The starting design was a 119-residue nanobody (VHH) modelled against a largely helical surface of the bacterial small ribosomal subunit protein bS20. All structures and binding outcomes described here came from computation rather than measurement.

Target sequence: MANIKQQKKRIRLAEKQRLRNRHAKSSIKTLFKRLEAQVADGQTDEAARTATFLTSRIDKAAAKGVLHKNNAAHKKSRVAHTLARLSA

Starting nanobody sequence: EVQLVESGGGLVQAGGSLRLSCAASGFGFRWYPMGWYRQAPGKQRVVVASIGIFGNTDYANSVKGRFTISRDNAKNTVYLQMNSLKPEDTAVYYCARLAVGRRGLETSWGQGTQVTVSS

Predicted starting complex, target first:
Amino acid sequence: MANIKQQKKRIRLAEKQRLRNRHAKSSIKTLFKRLEAQVADGQTDEAARTATFLTSRIDKAAAKGVLHKNNAAHKKSRVAHTLARLSA
Amino acid sequence: EVQLVESGGGLVQAGGSLRLSCAASGFGFRWYPMGWYRQAPGKQRVVVASIGIFGNTDYANSVKGRFTISRDNAKNTVYLQMNSLKPEDTAVYYCARLAVGRRGLETSWGQGTQVTVSS
Repeated sequence: MANIKQQKKRIRLAEKQRLRNRHAKSSIKTLFKRLEAQVADGQTDEAARTATFLTSRIDKAAAKGVLHKNNAAHKKSRVAHTLARLSA
Repeated sequence: EVQLVESGGGLVQAGGSLRLSCAASGFGFRWYPMGWYRQAPGKQRVVVASIGIFGNTDYANSVKGRFTISRDNAKNTVYLQMNSLKPEDTAVYYCARLAVGRRGLETSWGQGTQVTVSS
């Protein structure tokens, strides 16, 4: 009885964590699409704000284990690389 | 402290080639995208080429097919191979480390190397 209750609690916590991870990854994907559009449209101030926010979200995701450190580094490189296009 | 030292600039005839190098130190080179920018007299500094940490590249339209950016993480060095040079490529070329800070793109610059293309 006690083992069954503990196991059910672990399942609920794991599911909650999985949903949080999915939301974080979806948010990052959405922010990349926004950044790409802002850069393509030449929206310098908006792109800078989006890039800064996106970088913070990537760092938070890596700190929580949602993203592997190498994946987070790649995404941050992509953010900086995308933003650099505005000076062309 | 971030240090970027460009070399390889000079005078070259139109149609010629140059290879620029940028020696980097004072930071974890492999973890940063890098770029080459240029500034012609009376104009703003603009990106020419950039390269990500996994080797993905971007180029300004004016140099596509003529310039190639590359990096060597073992040597902490970024290169720009410039072929089919034109007089409009005349500029000071700057190596840059790219990062996003609190106010957008934060670049660290080298001192630049002059490239002059004569007709």

Residues are numbered sequentially along each chain, without an antibody numbering scheme. In CDR1, P33 rested on target S77. In CDR2, I53 and F54 lay against target H74, with I53 also reaching S77, while S50 and N56 hydrogen-bonded to target H81 and D58 formed a salt bridge with target R85. Framework residue V47 met target S87 and A88. In CDR3, V100 and L105 covered a nonpolar patch made of target A51, V79, A80, L83 and A84, and G101 and G104 made backbone hydrogen bonds to target T52.

## Variant 1: L98M

The CDR3 mutation L98M ranked far lower than the starting design, which remained the running best. L98 had only grazed target A80 and A84, yet with methionine the nanobody could not be placed reliably. Such light contacts did not explain so large a loss.

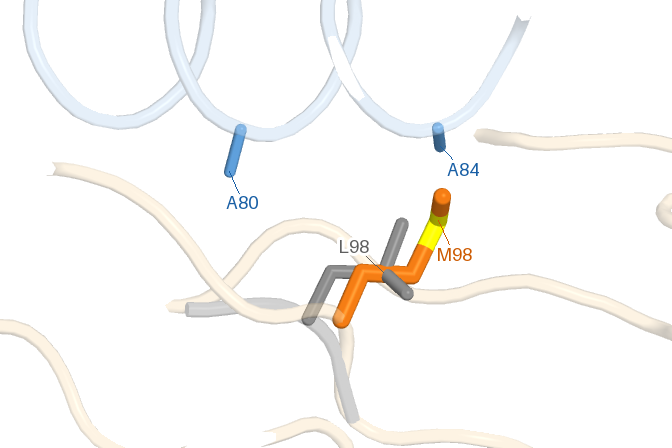
L98M laid onto the earlier design's pose near target A80 and A84, with the old side chain in gray, the new one in orange and target residues in blue. Here and below, any dashes link polar atoms that lie close in one sampled model; the description keeps to bonds found in a majority of the models.

## Variant 2: S50L

S50L, in CDR2, ranked higher than the starting design and became the running best. The serine's hydrogen bond to target H81 gave way to leucine packing against H81, A84 and R85. A histidine ring, an alanine methyl group and the aliphatic stem of an arginine can all accommodate a nonpolar neighbour, so the broader contact probably outweighed the lost bond.

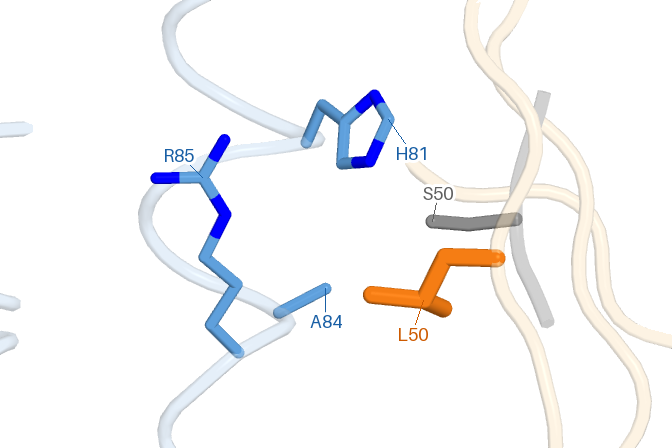
S50L with target H81, A84 and R85.

## Variant 3: L50D

Changing the same position again, L50D ranked far lower than the running best. Leucine had fitted against target H81, A84 and R85, whereas aspartate gave no dependable model of the complex. Despite the nearby arginine, the cost of stripping water from a partly buried carboxylate may have been too high. L50 was kept.

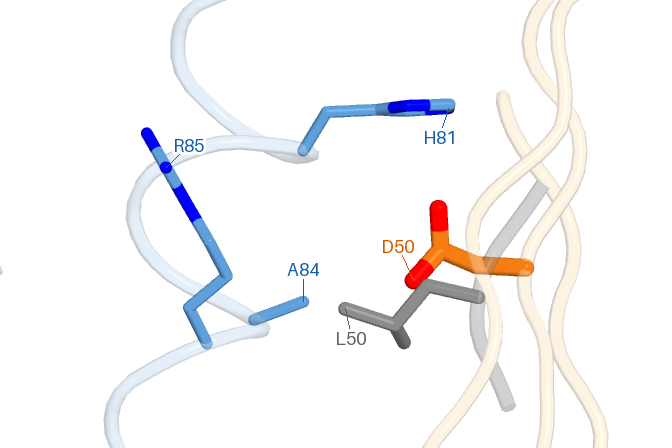
L50D with target H81, A84 and R85.

## Variant 4: L98Y

With L98Y in CDR3, the design ranked lower, and the mutation was dropped. Tyrosine pressed against target A84, which leucine had only brushed. Elsewhere, binder V100 lost target A51 and gained K76, and binder G101 and G104 lost their backbone hydrogen bonds to target T52. The bulky ring appeared to improve its own contact at the expense of the rest of the loop.

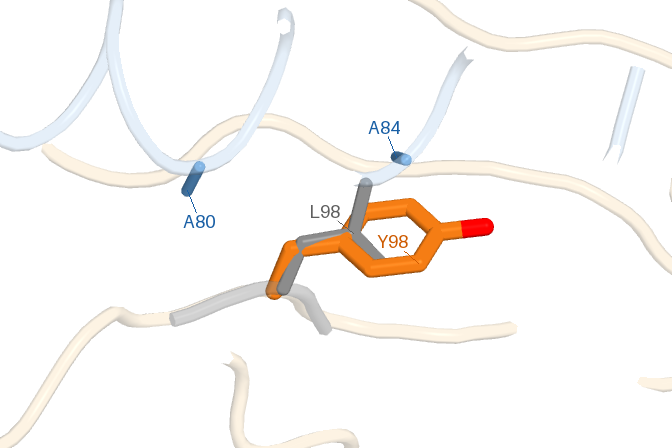
L98Y beside target A80 and A84.

## Variant 5: G101L

G101L, in CDR3, ranked far below the running best. The glycine backbone had hydrogen-bonded to target T52, and with leucine the binding arrangement became uncertain. Glycine permits tight turns and close approaches that other residues resist, and the loop may have relied on this.

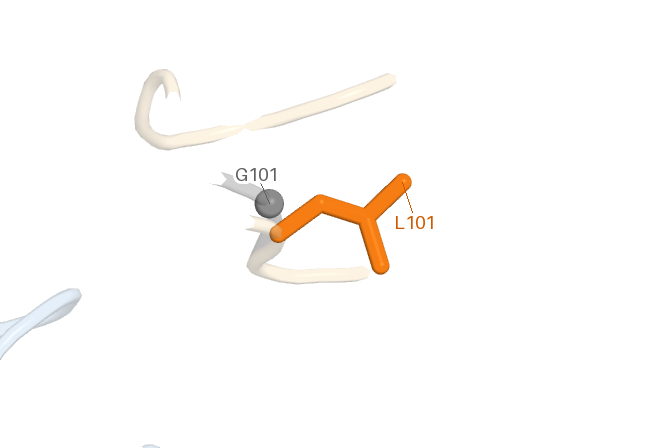
G101L, with no target residue close enough to be drawn.

## Variant 6: V100I

The CDR3 mutation V100I ranked about level with the running best and was not carried forward. Isoleucine kept the valine's contacts with target A51, V79 and A80 and extended to T55 and L83. The site thus seemed to have room for a slightly larger β-branched side chain, although the added contact brought no clear predicted benefit.

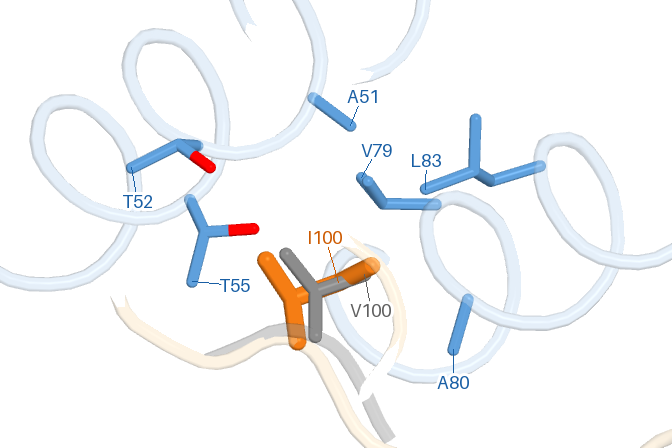
V100I among target A51, T52, T55, V79, A80 and L83.

## Variant 7: V100L

V100L ranked lower, so valine stayed. Leucine retained target V79 and A80 but exchanged A51 for T55 and K76, and the backbone hydrogen bonds from binder G101 and G104 to target T52 disappeared. Because its isomer isoleucine had been tolerated, shape was a likelier cause than size. Branching next to the backbone may have helped to hold the loop against the target.

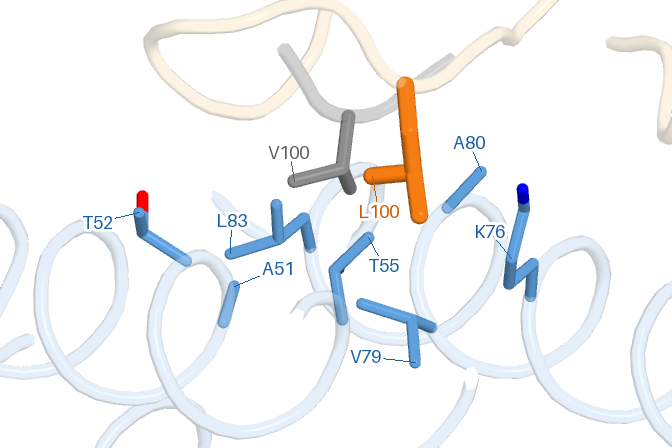
V100L among target A51, T52, T55, K76, V79, A80 and L83.

## Variant 8: L105I

Further along CDR3, L105I ranked far lower than the running best. Leucine had lain across target A80, L83 and A84, but the isoleucine variant could not be positioned with confidence. Since the mutation preserved size and nonpolar character, the result suggested that this patch was sensitive to where the side chain branched.

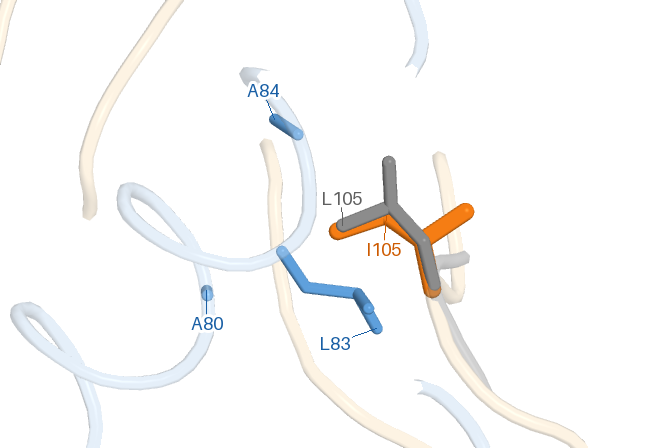
L105I with target A80, L83 and A84.

## Variant 9: L98V

L98V left the ranking essentially unchanged, and L98 was retained. Valine settled against target A80, where leucine had made only glancing contact, while binder L105 lost its own contact with A80. These changes may have offset each other. Taken with the methionine and tyrosine variants, this pointed to a preference for a compact, branched aliphatic residue at position 98.

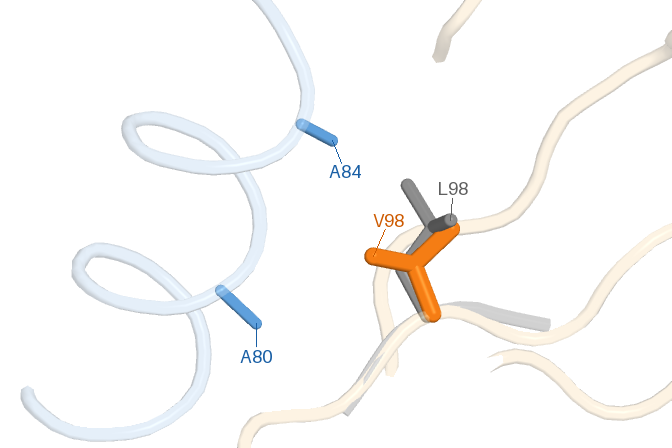
L98V beside target A80 and A84.

## Variant 10: G101I

The G101I variant ranked far lower and was set aside. Isoleucine preserved the backbone hydrogen bond to target T52, but binder G104 lost its bond to that threonine and binder R102 gained one. In CDR1, P33 also lost a contact with target H81 that it had made in the running best. A side chain at position 101 apparently altered how the loop sat, even when the local bond survived.

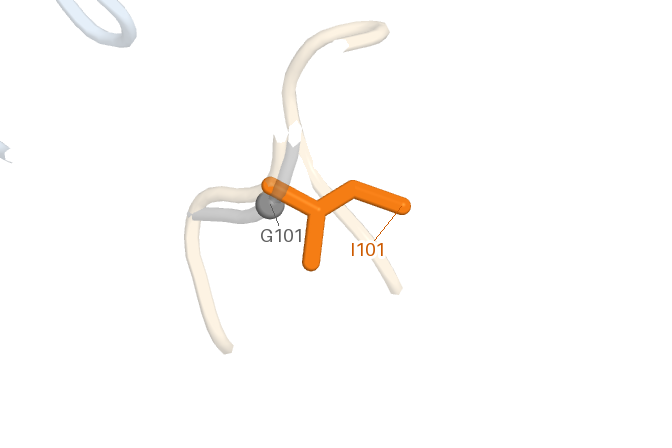
G101I, with no target residue near enough to be shown.

## Variant 11: I51P

In CDR2, I51P ranked far below the running best. Binder I51 had only skimmed target H81, yet proline left the complex without a reliable model. Proline lacks a backbone amide hydrogen and restricts the chain's geometry, so it may have distorted the strand that carried the neighbouring L50.

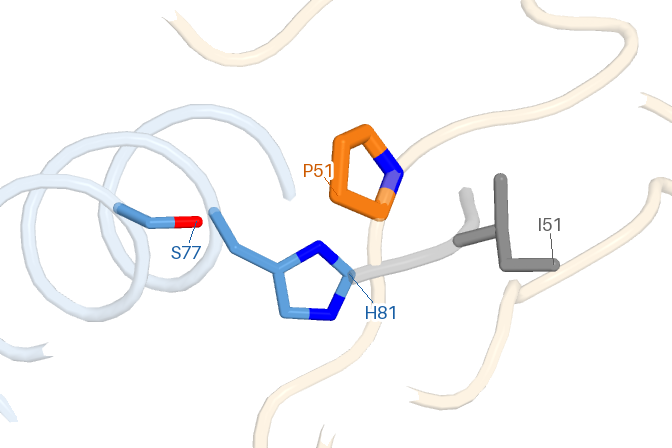
I51P near target S77 and H81.

## Variant 12: L105E

L105E ranked far lower and was not kept. In place of the leucine's packing against target A80, L83 and A84, no well-defined binding arrangement emerged. Those target side chains offered a carboxylate neither an opposite charge nor a hydrogen-bond donor, which probably made glutamate costly to bury.

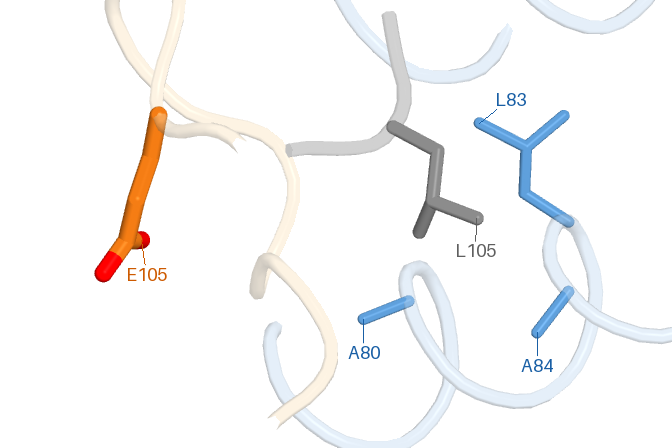
L105E laid onto the earlier design's pose, with target A80, L83 and A84.

## Variant 13: G101Q

With G101Q, the design ranked far lower than the running best. The glycine's backbone hydrogen bond to target T52 was lost, and glutamine made only marginal contact there. A polar side chain had now fared poorly alongside leucine and isoleucine, suggesting that the position depended on glycine's small size or backbone freedom.

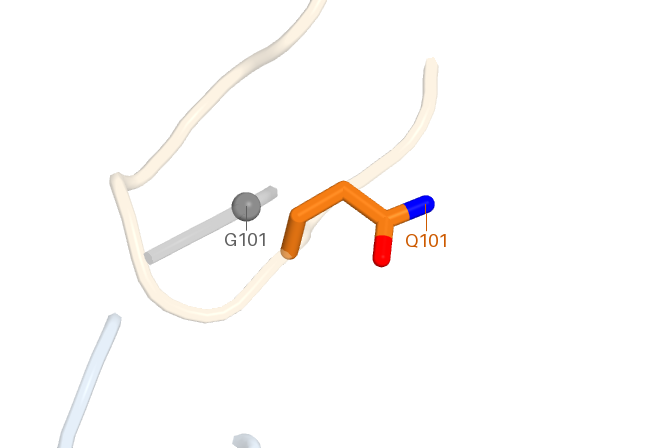
G101Q, with no target residue within drawing distance.

## Variant 14: G52Y

The CDR2 mutation G52Y ranked far lower and was discarded. Binder G52 had been in faint contact with target H81, and the tyrosine variant could not be placed convincingly. There was probably too little room for an aromatic ring where this loop approached the target helix.

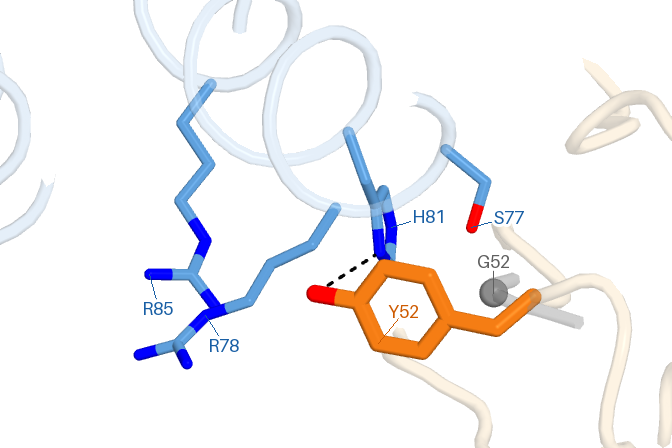
G52Y with target S77, R78, H81 and R85.

## Variant 15: L105V

L105V ranked far below the running best. No trustworthy complex was obtained once valine replaced the leucine that had covered target A80, L83 and A84. Valine is shorter and, like isoleucine, branches next to the backbone. Together with the glutamate result, this implied that the site needed leucine's shape as well as its nonpolar surface.

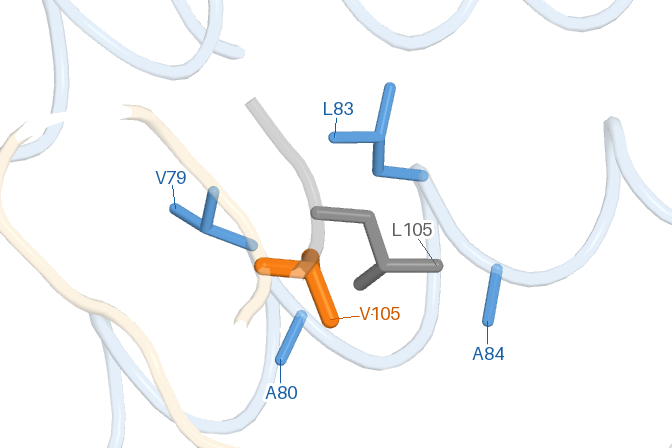
L105V with target V79, A80, L83 and A84.

## Variant 16: A99M

A99M, in CDR3, ranked about the same as the running best, which kept its alanine. Both residues made only slight contact with target A80. The longer side chain seemed to be accommodated without adding to the interface.

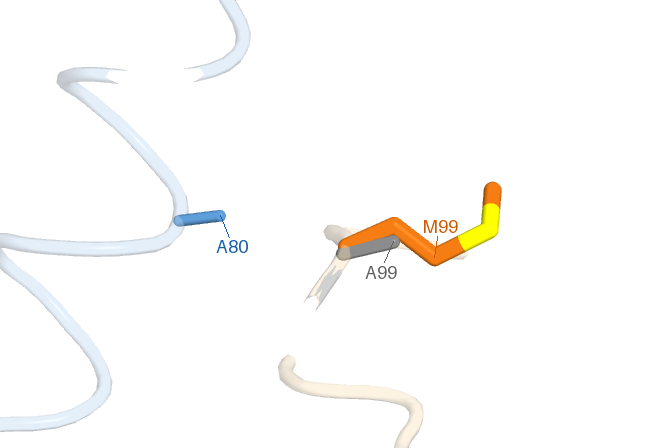
A99M near target A80.

## Variant 17: P33A

The CDR1 mutation P33A ranked higher and joined S50L in the running best. Proline had rested against target S77 and H81, whereas alanine kept only the H81 contact. The contacts alone therefore did not explain the gain, although removing the rigid ring may have let the loop settle more comfortably against the helix.

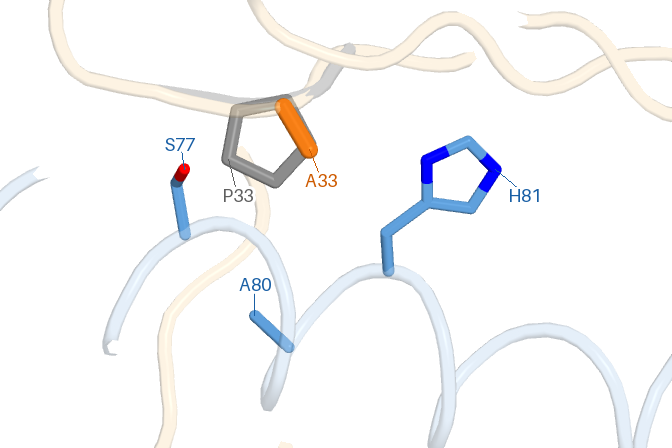
P33A with target S77, A80 and H81.

## Variant 18: I53D

I53D, in CDR2, ranked higher than the running best and was carried forward. Isoleucine had simply lain against target H74 and S77. Aspartate maintained that packing and hydrogen-bonded to both. Binder A33 also gained a backbone hydrogen bond to target S77, while binder N56 lost its bond to target H81. Histidine and serine can both donate hydrogen bonds to a carboxylate, which probably made aspartate the better match for this polar stretch.

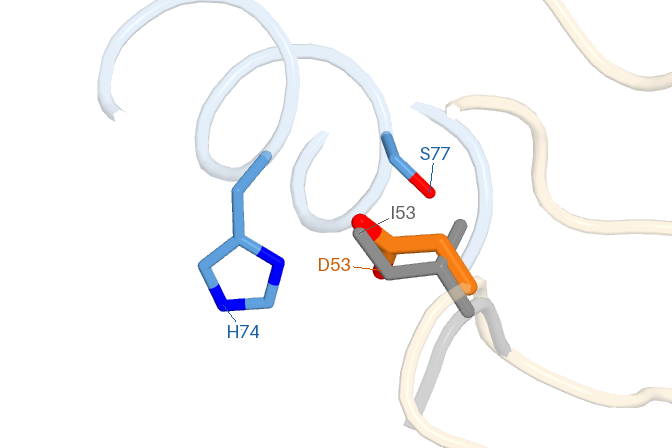
I53D with target H74 and S77.

## Variant 19: G52N

With G52N, the design ranked lower, and glycine was retained. Asparagine turned the faint contact with target H81 into close packing and a backbone hydrogen bond, and binder D53 gained a backbone hydrogen bond to target S77. However, binder L50 lost its contact with H81. As with tyrosine, a side chain here may have crowded the site, at a cost that the new bonds did not repay.

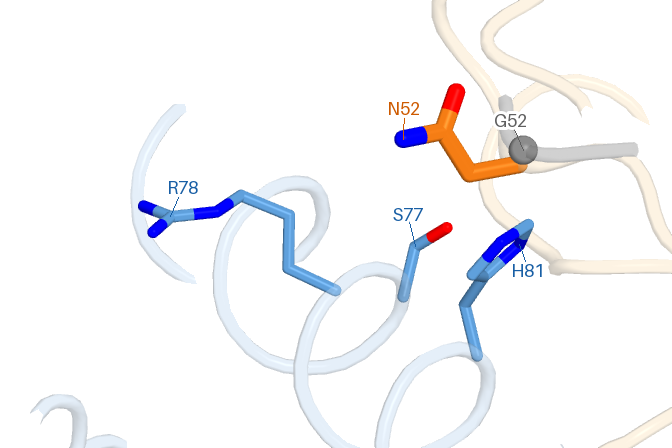
G52N with target S77, R78 and H81.

## The best design and the target's preferences

The best design overall carried P33A+S50L+I53D. It ranked far higher than the starting design, and its interface was predicted with confidence.

Final nanobody sequence: EVQLVESGGGLVQAGGSLRLSCAASGFGFRWYAMGWYRQAPGKQRVVVALIGDFGNTDYANSVKGRFTISRDNAKNTVYLQMNSLKPEDTAVYYCARLAVGRRGLETSWGQGTQVTVSS

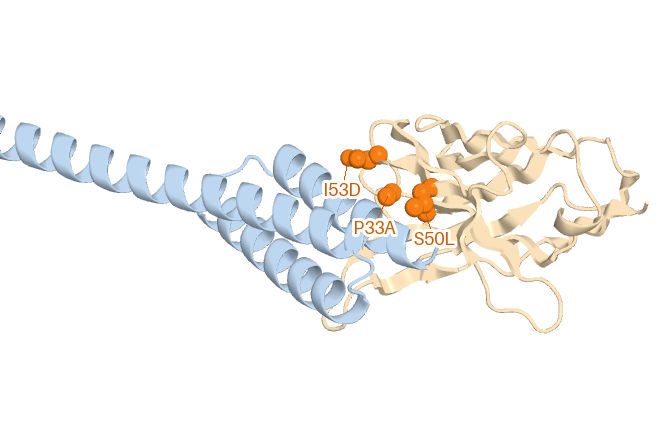
The whole final complex, with the target in pale blue, the binder in pale orange and the side chains changed by P33A+S50L+I53D as orange spheres.

Along the polar stretch of the target, the predictions favored aspartate at binder position 53 to hydrogen-bond with target H74 and S77, and alanine at position 33 to lie against target H81 with its backbone bonded to S77. They preferred nonpolar leucine at position 50, against target H81, A84 and R85. Around these, binder W31 met target N70, A73 and H74, binder F54 met H74, and binder V47 met S87 and A88. Binder D58 hydrogen-bonded to target H81 and kept its salt bridge with R85. These surrounding residues were never varied, so their importance remained untested.

On the target's nonpolar patch, the predictions favored β-branched valine or isoleucine at binder position 100 and leucine at 105, with glycines at 101 and the unvaried 104 making backbone hydrogen bonds to target T52. Binder position 98 accepted leucine or valine, and 99 accepted alanine or methionine.

The changes to avoid for predicted binding were an acidic residue at binder position 50 or 105, β-branching at 105, leucine at 100, methionine or tyrosine at 98, proline at 51, and the larger residues tried in place of G52 and G101. Added contact at a single position was generally not favored when it came at the expense of the packing of binder L50 or the CDR3 hydrogen bonds to target T52.